Student: Which surface of Arabidopsis prefoldin subunit 5 (PFD5) does this antibody Fv cover?

Target: MASSSSRGEMEKMGIDQLKALKEQADLEVNLLQDSLNNIRTATVRLDAAAAALNDLSLRPQGKKMLVPLTASLYVPGTLDEADKVLVDIGTGYFIEKTMDDGKDYCQRKINLLKSNFDQLFEVAAKKKSVADEAGMVLQAKVKQLTAATTS

Starting antibody: VH: EVQLVESGGGLVRPGRSLRLSCTVSGFTFGDYAMSWVRQAPGKGLEWISFIRSKAYGGTTEYAASVKGRFTISRDDSKNIAYLQMNSLKTEDTAVYYCARDEDYGIYWEGYFDLWGQGTTVTVSS VL: DIQMTQSPSSLSASVGDRVTITCRTSQGIYSALAWYQQKPGKAPKLLIFDASSLESGVPSRFSGSGSGTVFTLTISSLQPEDFAAYYCQQFNSYPLTFGQGTRLEIK

Folding the sequences together gives this model.
Amino acid sequence: MASSSSRGEMEKMGIDQLKALKEQADLEVNLLQDSLNNIRTATVRLDAAAAALNDLSLRPQGKKMLVPLTASLYVPGTLDEADKVLVDIGTGYFIEKTMDDGKDYCQRKINLLKSNFDQLFEVAAKKKSVADEAGMVLQAKVKQLTAATTS
Amino acid sequence: EVQLVESGGGLVRPGRSLRLSCTVSGFTFGDYAMSWVRQAPGKGLEWISFIRSKAYGGTTEYAASVKGRFTISRDDSKNIAYLQMNSLKTEDTAVYYCARDEDYGIYWEGYFDLWGQGTTVTVSS
Amino acid sequence: DIQMTQSPSSLSASVGDRVTITCRTSQGIYSALAWYQQKPGKAPKLLIFDASSLESGVPSRFSGSGSGTVFTLTISSLQPEDFAAYYCQQFNSYPLTFGQGTRLEIK
Repeated sequence: MASSSSRGEMEKMGIDQLKALKEQADLEVNLLQDSLNNIRTATVRLDAAAAALNDLSLRPQGKKMLVPLTASLYVPGTLDEADKVLVDIGTGYFIEKTMDDGKDYCQRKINLLKSNFDQLFEVAAKKKSVADEAGMVLQAKVKQLTAATTS
Repeated sequence: EVQLVESGGGLVRPGRSLRLSCTVSGFTFGDYAMSWVRQAPGKGLEWISFIRSKAYGGTTEYAASVKGRFTISRDDSKNIAYLQMNSLKTEDTAVYYCARDEDYGIYWEGYFDLWGQGTTVTVSS
Repeated sequence: DIQMTQSPSSLSASVGDRVTITCRTSQGIYSALAWYQQKPGKAPKLLIFDASSLESGVPSRFSGSGSGTVFTLTISSLQPEDFAAYYCQQFNSYPLTFGQGTRLEIK
């Protein structure tokens, strides 16, 4: 619901309408911030996977190692096929890739996540601005009402 | 069962409007991005529009051929995706498919693992 | 926009043949390529994603390869049910684009 709320339209709203607008905008901002955090976490995991794939490509077949599944989850393993790996795609799903395909996958996904983060950040920033402005107009209206009743 | 069902196609004159619906069943619609893809008679596939899940902003993308005339939207409570087609042209004559994006939460992949059977739109004077 | 060019535009082959369809892109797309099969009057069906990953339920005679700007779809032993149109599609950037299609006829 972008850009339906301008400062001029907010100033015409009653206090109850402004409270509802601010509450809804705050809820949406919180959900978008959670989604931004999910993207950040997935980017960290893919960076770690890319680093692990680079380290793995320097090792002989059959050497024992811990194989990362996520940033905080590893399993014991050995290199069975030097050119194949399982890649965590950030949602609990794994796909089999050759080593070179795994590196390419990681780079493509990192680029995608950076672009998605930027887009989502812009959406969240706009919604946050709506929430902040609604809060300021609400505060001003409450102060005016309170001053009228106490004077 | 998992399926997508398009509806709302028909014969319309140029300059008029039509709204297509894609009814979703068998999976959690709100978790997925959705696209519309069309195919003119005897021609290939053309991607025309995309909408992300609301958790990731509900943002949209459009092909240049329809930008400004078509609007994609979603109603997650009803499990329906929509395509509002305004200012229709004869070039818009096609079978219109809705397609589920392979969206694993934080990705907007852009390839389609589930397709509806399509609804036909014919724009003719 | 990323242009997708398939070759050949059509081909005829016999049951049991190995066939190869090529998709070329106007710029690099990493491995962000999918292949679809479409039979007459039907919706497209996903065969391959990420250039080389086989979709669940797709016969193993189908395979994909390539990265960057050149990709191939291979059917190792052609079956009568493989008569169809085949499309490549890039998902590296918007607008998403498809190749013009390759019509495969069984002799």

Tutor: A helical face, running from hydrophobic Ile39, Leu113 and Leu120 to charged Asp104, Arg108 and Lys109, plus a loop around Thr91. All structures and outcomes here are computed, not measured. Numbering is sequential along each chain, and residues without a chain label are the target's.

Student: Is heavy-chain R52Y+T59R with light-chain Y30S better, worse or the same?

Tutor: Worse, by prediction, so the start stays. Light-chain Tyr30 lay against Asp104 and Arg108, while the two CDR-H2 residues grazed Gln119 and Val123. The variant cannot be placed reliably, so its contacts offer no explanation.

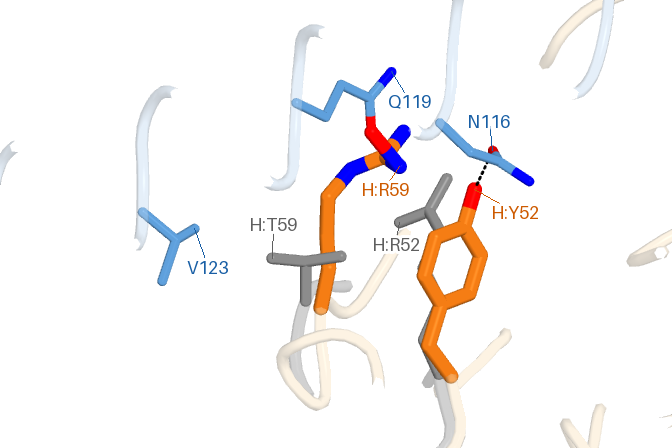
Heavy-chain R52Y+T59R near target Asn116, Gln119 and Val123, with old side chains gray, new ones orange and target residues blue. In every panel, a dashed line is a polar contact in that particular model; only those that persist from model to model count as bonds in the text.

Student: Does light-chain Y30S+A32D make a weaker or stronger partner?

Tutor: Probably weaker, as modelled, and it is dropped. In CDR-L1, aspartate turns alanine's contact with Arg108 into a salt bridge, but serine hardly reaches Asp104 or Arg108. The charge pair may not repay the lost ring packing.

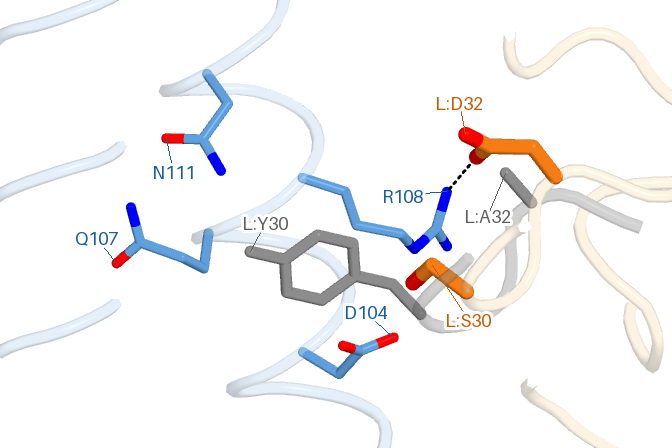
Light-chain Y30S+A32D near target Asp104 and Arg108.

Student: Does heavy-chain T59I favour binding or disfavour it?

Tutor: Favours it, the prediction says, giving a new running best. Threonine in CDR-H2 only brushed Val123; isoleucine rests against it and Gln119, plausibly because a larger nonpolar side chain suits this patch. Heavy-chain Arg52 also gains a hydrogen bond to Asn116.

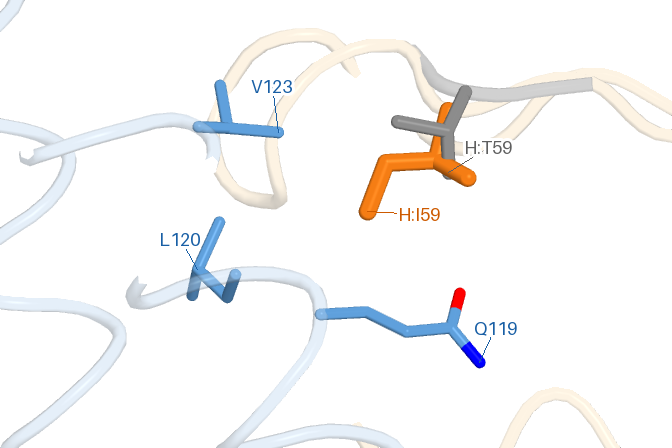
Heavy-chain T59I near target Gln119, Leu120 and Val123.

Student: Is heavy-chain I59T+Y104F with light-chain Y30S expected to keep, gain or lose binding?

Tutor: Expected to lose a great deal. The isoleucine's packing goes, as does light-chain Tyr30's on Arg108. In CDR-H3, tyrosine covered Ile89, Gly90 and Thr91, whereas phenylalanine meets only Thr91. The blame cannot be apportioned.

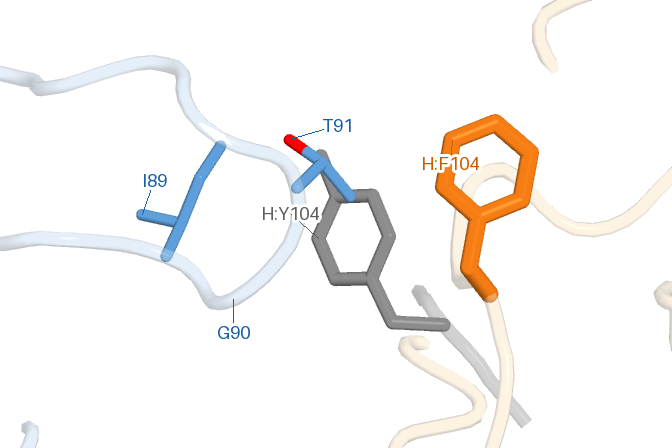
Heavy-chain Y104F near target Ile89, Gly90 and Thr91.

Student: Is heavy-chain I59T+Y111W with light-chain Y30S better than the running best, worse or the same?

Tutor: Predicted worse. Neither ring at heavy-chain 111 holds a target contact. Packing on Gln119, Val123 and Arg108 fades and heavy-chain Arg52 loses its hydrogen bond, which may explain the drop.

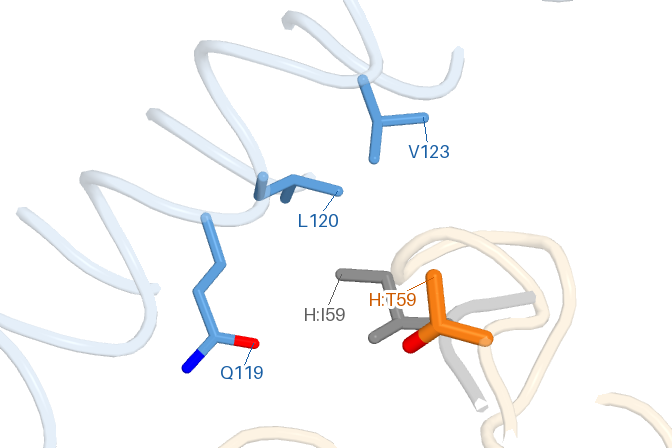
Heavy-chain I59T near target Gln119, Leu120 and Val123.

Student: Is heavy-chain I59T+E61Y with light-chain Y30S a weaker or stronger partner?

Tutor: Far weaker, as computed. The new framework tyrosine hydrogen-bonds to Gln119, where glutamate had no lasting contact. But threonine and serine again surrender packing, and heavy-chain Tyr107 leaves Leu46. The added bond apparently cannot compensate.

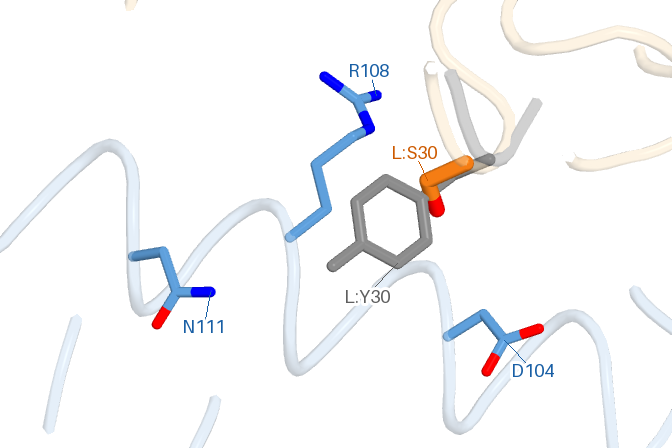
Light-chain Y30S near target Asp104 and Arg108.

Student: Does heavy-chain Y104E with light-chain D50E favour binding or disfavour it?

Tutor: Slightly favours it in the prediction, and both edits carry forward. The CDR-L2 glutamate keeps aspartate's salt bridge to Arg108 and, perhaps through its extra length, reaches Tyr105. Light-chain Tyr30 adds contact with Asp104. Heavy-chain Glu104 gives up tyrosine's hold on the target loop, so that packing seems dispensable here.

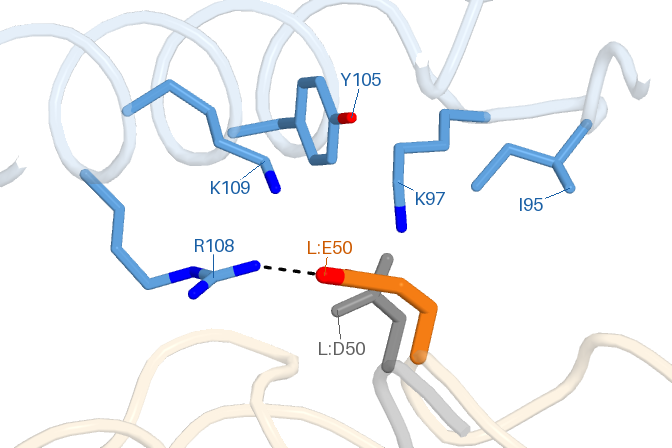
Light-chain D50E near target Tyr105 and Arg108.

Student: Should heavy-chain E102R with light-chain S53I+L96Y keep, gain or lose binding?

Tutor: Expected to keep it, so the running best stands. Light-chain Ile53 settles on Ile89, Tyr93 and Ile95, where serine skimmed Ile95. The arginine only grazes the loop, and light-chain 96 stays unengaged. Losses elsewhere, including light-chain Phe49 on Ile89, may cancel the gains.

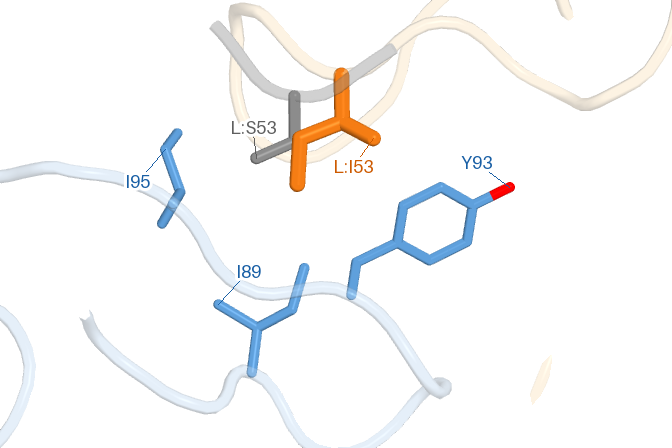
Light-chain S53I near target Ile89, Tyr93 and Ile95.

Student: Is heavy-chain G58Y+G105D with light-chain N92L+L96Y better, worse or the same?

Tutor: About the same by prediction, and not kept. Leucine in CDR-L3 leans on Arg108, which asparagine scarcely met; the other edited positions make no stable contact. Heavy-chain Lys54 gains Glu28 and Leu31, but heavy-chain Tyr56 loses Ile39 and light-chain Phe49 loses Ile89, suggesting an even trade.

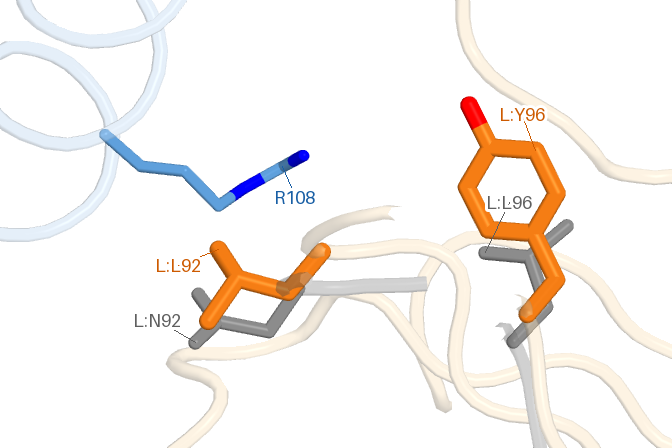
Light-chain N92L+L96Y near target Arg108.

Student: Is heavy-chain E102R+E104P with light-chain Y30S+S53I+L96Y a weaker or stronger partner?

Tutor: Apparently neither, as modelled, so nothing carries forward. Light-chain Ser30 trades ring packing for a hydrogen bond to Asp104. Light-chain Ile53 covers Ile89 and Ile95, but light-chain Phe49 again leaves Ile89, so the two may compete. The other edited residues touch little or nothing.

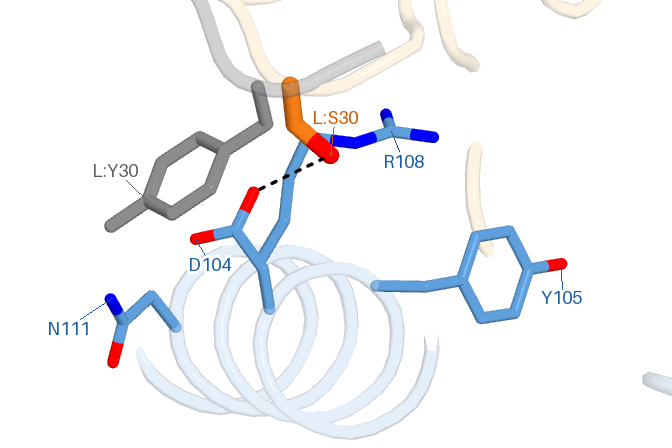
Light-chain Y30S near target Asp104, Tyr105 and Arg108.

Student: Does heavy-chain E104Y with light-chain Y30S+E50D favour binding or disfavour it?

Tutor: Disfavours it, by prediction. Tyrosine returns to Gly90 and Thr91, and aspartate bridges Lys97 as well as Arg108, while serine loses most contact with Asp104 and Arg108. Given those gains, the contacts explain this step poorly.

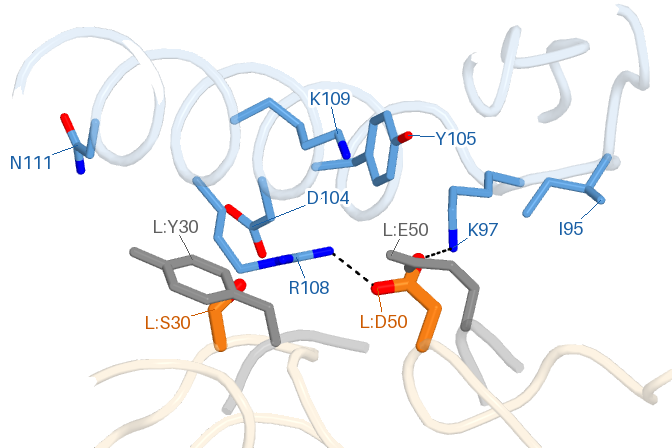
Light-chain Y30S+E50D near target Lys97, Asp104 and Arg108.

Student: Would heavy-chain G58Y+E102Y+G105D with light-chain Y30S keep, gain or lose binding?

Tutor: Expected to gain slightly, becoming the running best. Heavy-chain Tyr102 in CDR-H3 lies on Thr91, which glutamate only brushed, and light-chain Ser30 hydrogen-bonds to Asp104 in place of ring packing. Neither glycine replacement engages the target, yet heavy-chain Lys54 reaches Glu28 and Leu31, and heavy-chain Ile59 adds Leu120. Those gains accompanied the same pair earlier, suggesting an indirect effect, but no edit earns sole credit.

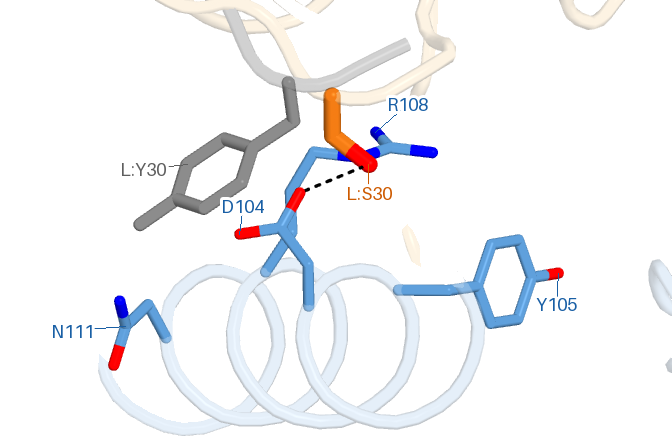
Light-chain Y30S near target Asp104, Arg108 and Asn111.

Student: Is heavy-chain K54F better, worse or the same?

Tutor: Predicted worse. Phenylalanine in CDR-H2 still meets Glu28 and Leu31, but lysine's positive charge probably suits the acidic neighbour better. Despite new polar contacts elsewhere, heavy-chain Ala55, Ile59 and Tyr102 slip from Leu31, Leu120 and Thr91 respectively.

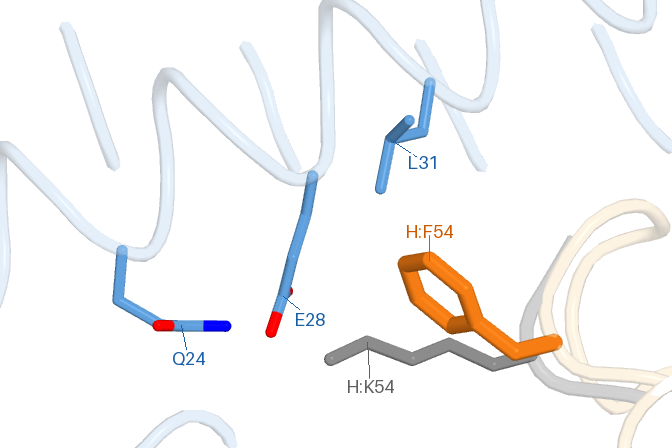
Heavy-chain K54F near target Gln24, Glu28 and Leu31.

Student: Is heavy-chain A55W+Y102L a weaker or stronger partner?

Tutor: Much weaker, as modelled. Tryptophan keeps alanine's Leu31 contact and backbone hydrogen bond to Ser35, but its bulk may displace its neighbours: heavy-chain Lys54 leaves Glu28 and Leu31, and heavy-chain Tyr56 leaves Ser35. Leucine also loses tyrosine's Thr91 contact, so either edit could be responsible.

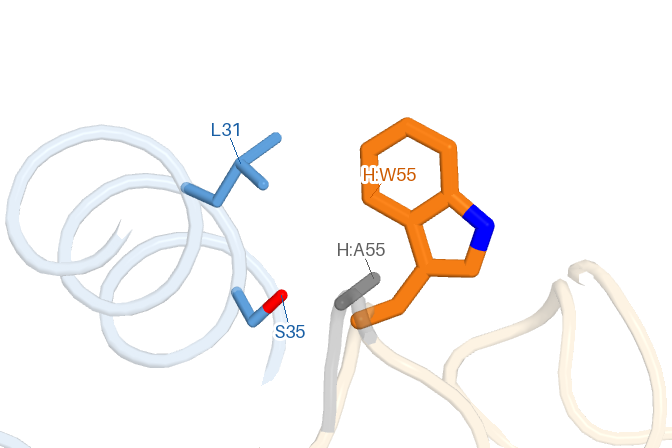
Heavy-chain A55W near target Leu31 and Ser35.

Student: Which design is best overall?

Tutor: The one carrying heavy-chain G58Y+T59I+E102Y+Y104E+G105D and light-chain Y30S+D50E. It is predicted to be far better than the start, with moderate confidence in its interface.

Final antibody: VH: EVQLVESGGGLVRPGRSLRLSCTVSGFTFGDYAMSWVRQAPGKGLEWISFIRSKAYGYITEYAASVKGRFTISRDDSKNIAYLQMNSLKTEDTAVYYCARDYDEDIYWEGYFDLWGQGTTVTVSS VL: DIQMTQSPSSLSASVGDRVTITCRTSQGISSALAWYQQKPGKAPKLLIFEASSLESGVPSRFSGSGSGTVFTLTISSLQPEDFAAYYCQQFNSYPLTFGQGTRLEIK

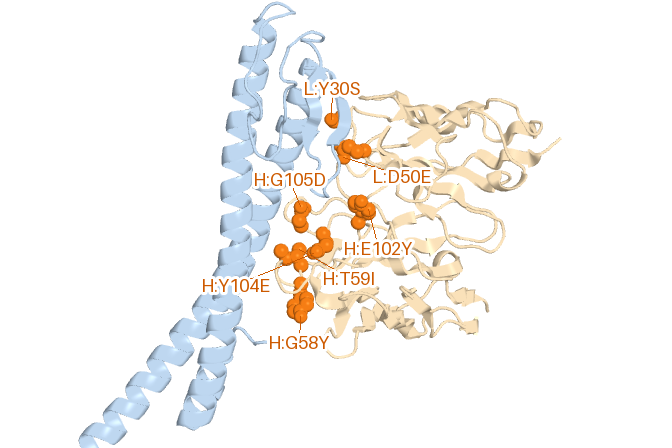
The final complex, with target pale blue, binder pale orange and side chains that differ from the start as orange spheres.

Student: What does this target want from a binder?

Tutor: In CDR-H2, the predictions favour nonpolar heavy-chain Ile59 against Gln119, Leu120 and Val123, and lysine over phenylalanine at heavy-chain 54 beside Glu28. Single edits support both.

Heavy-chain Tyr56, Ile106, Tyr107 and Trp108 supply hydrophobic bulk along the helices, though no step varies them. Acidic heavy-chain Glu109 pairs with Arg108 and Lys109, and light-chain Glu50 with Arg108. Combined edits more tentatively favour a small residue at heavy-chain 55 and tyrosine at heavy-chain 102.

They argue against crowding CDR-H2 near Leu31, and against shedding light-chain Tyr30 without compensation: serine variants hold level or improve only where that serine hydrogen-bonds to Asp104. An extra salt bridge or hydrogen bond does not ensure better predicted binding when packing is lost elsewhere.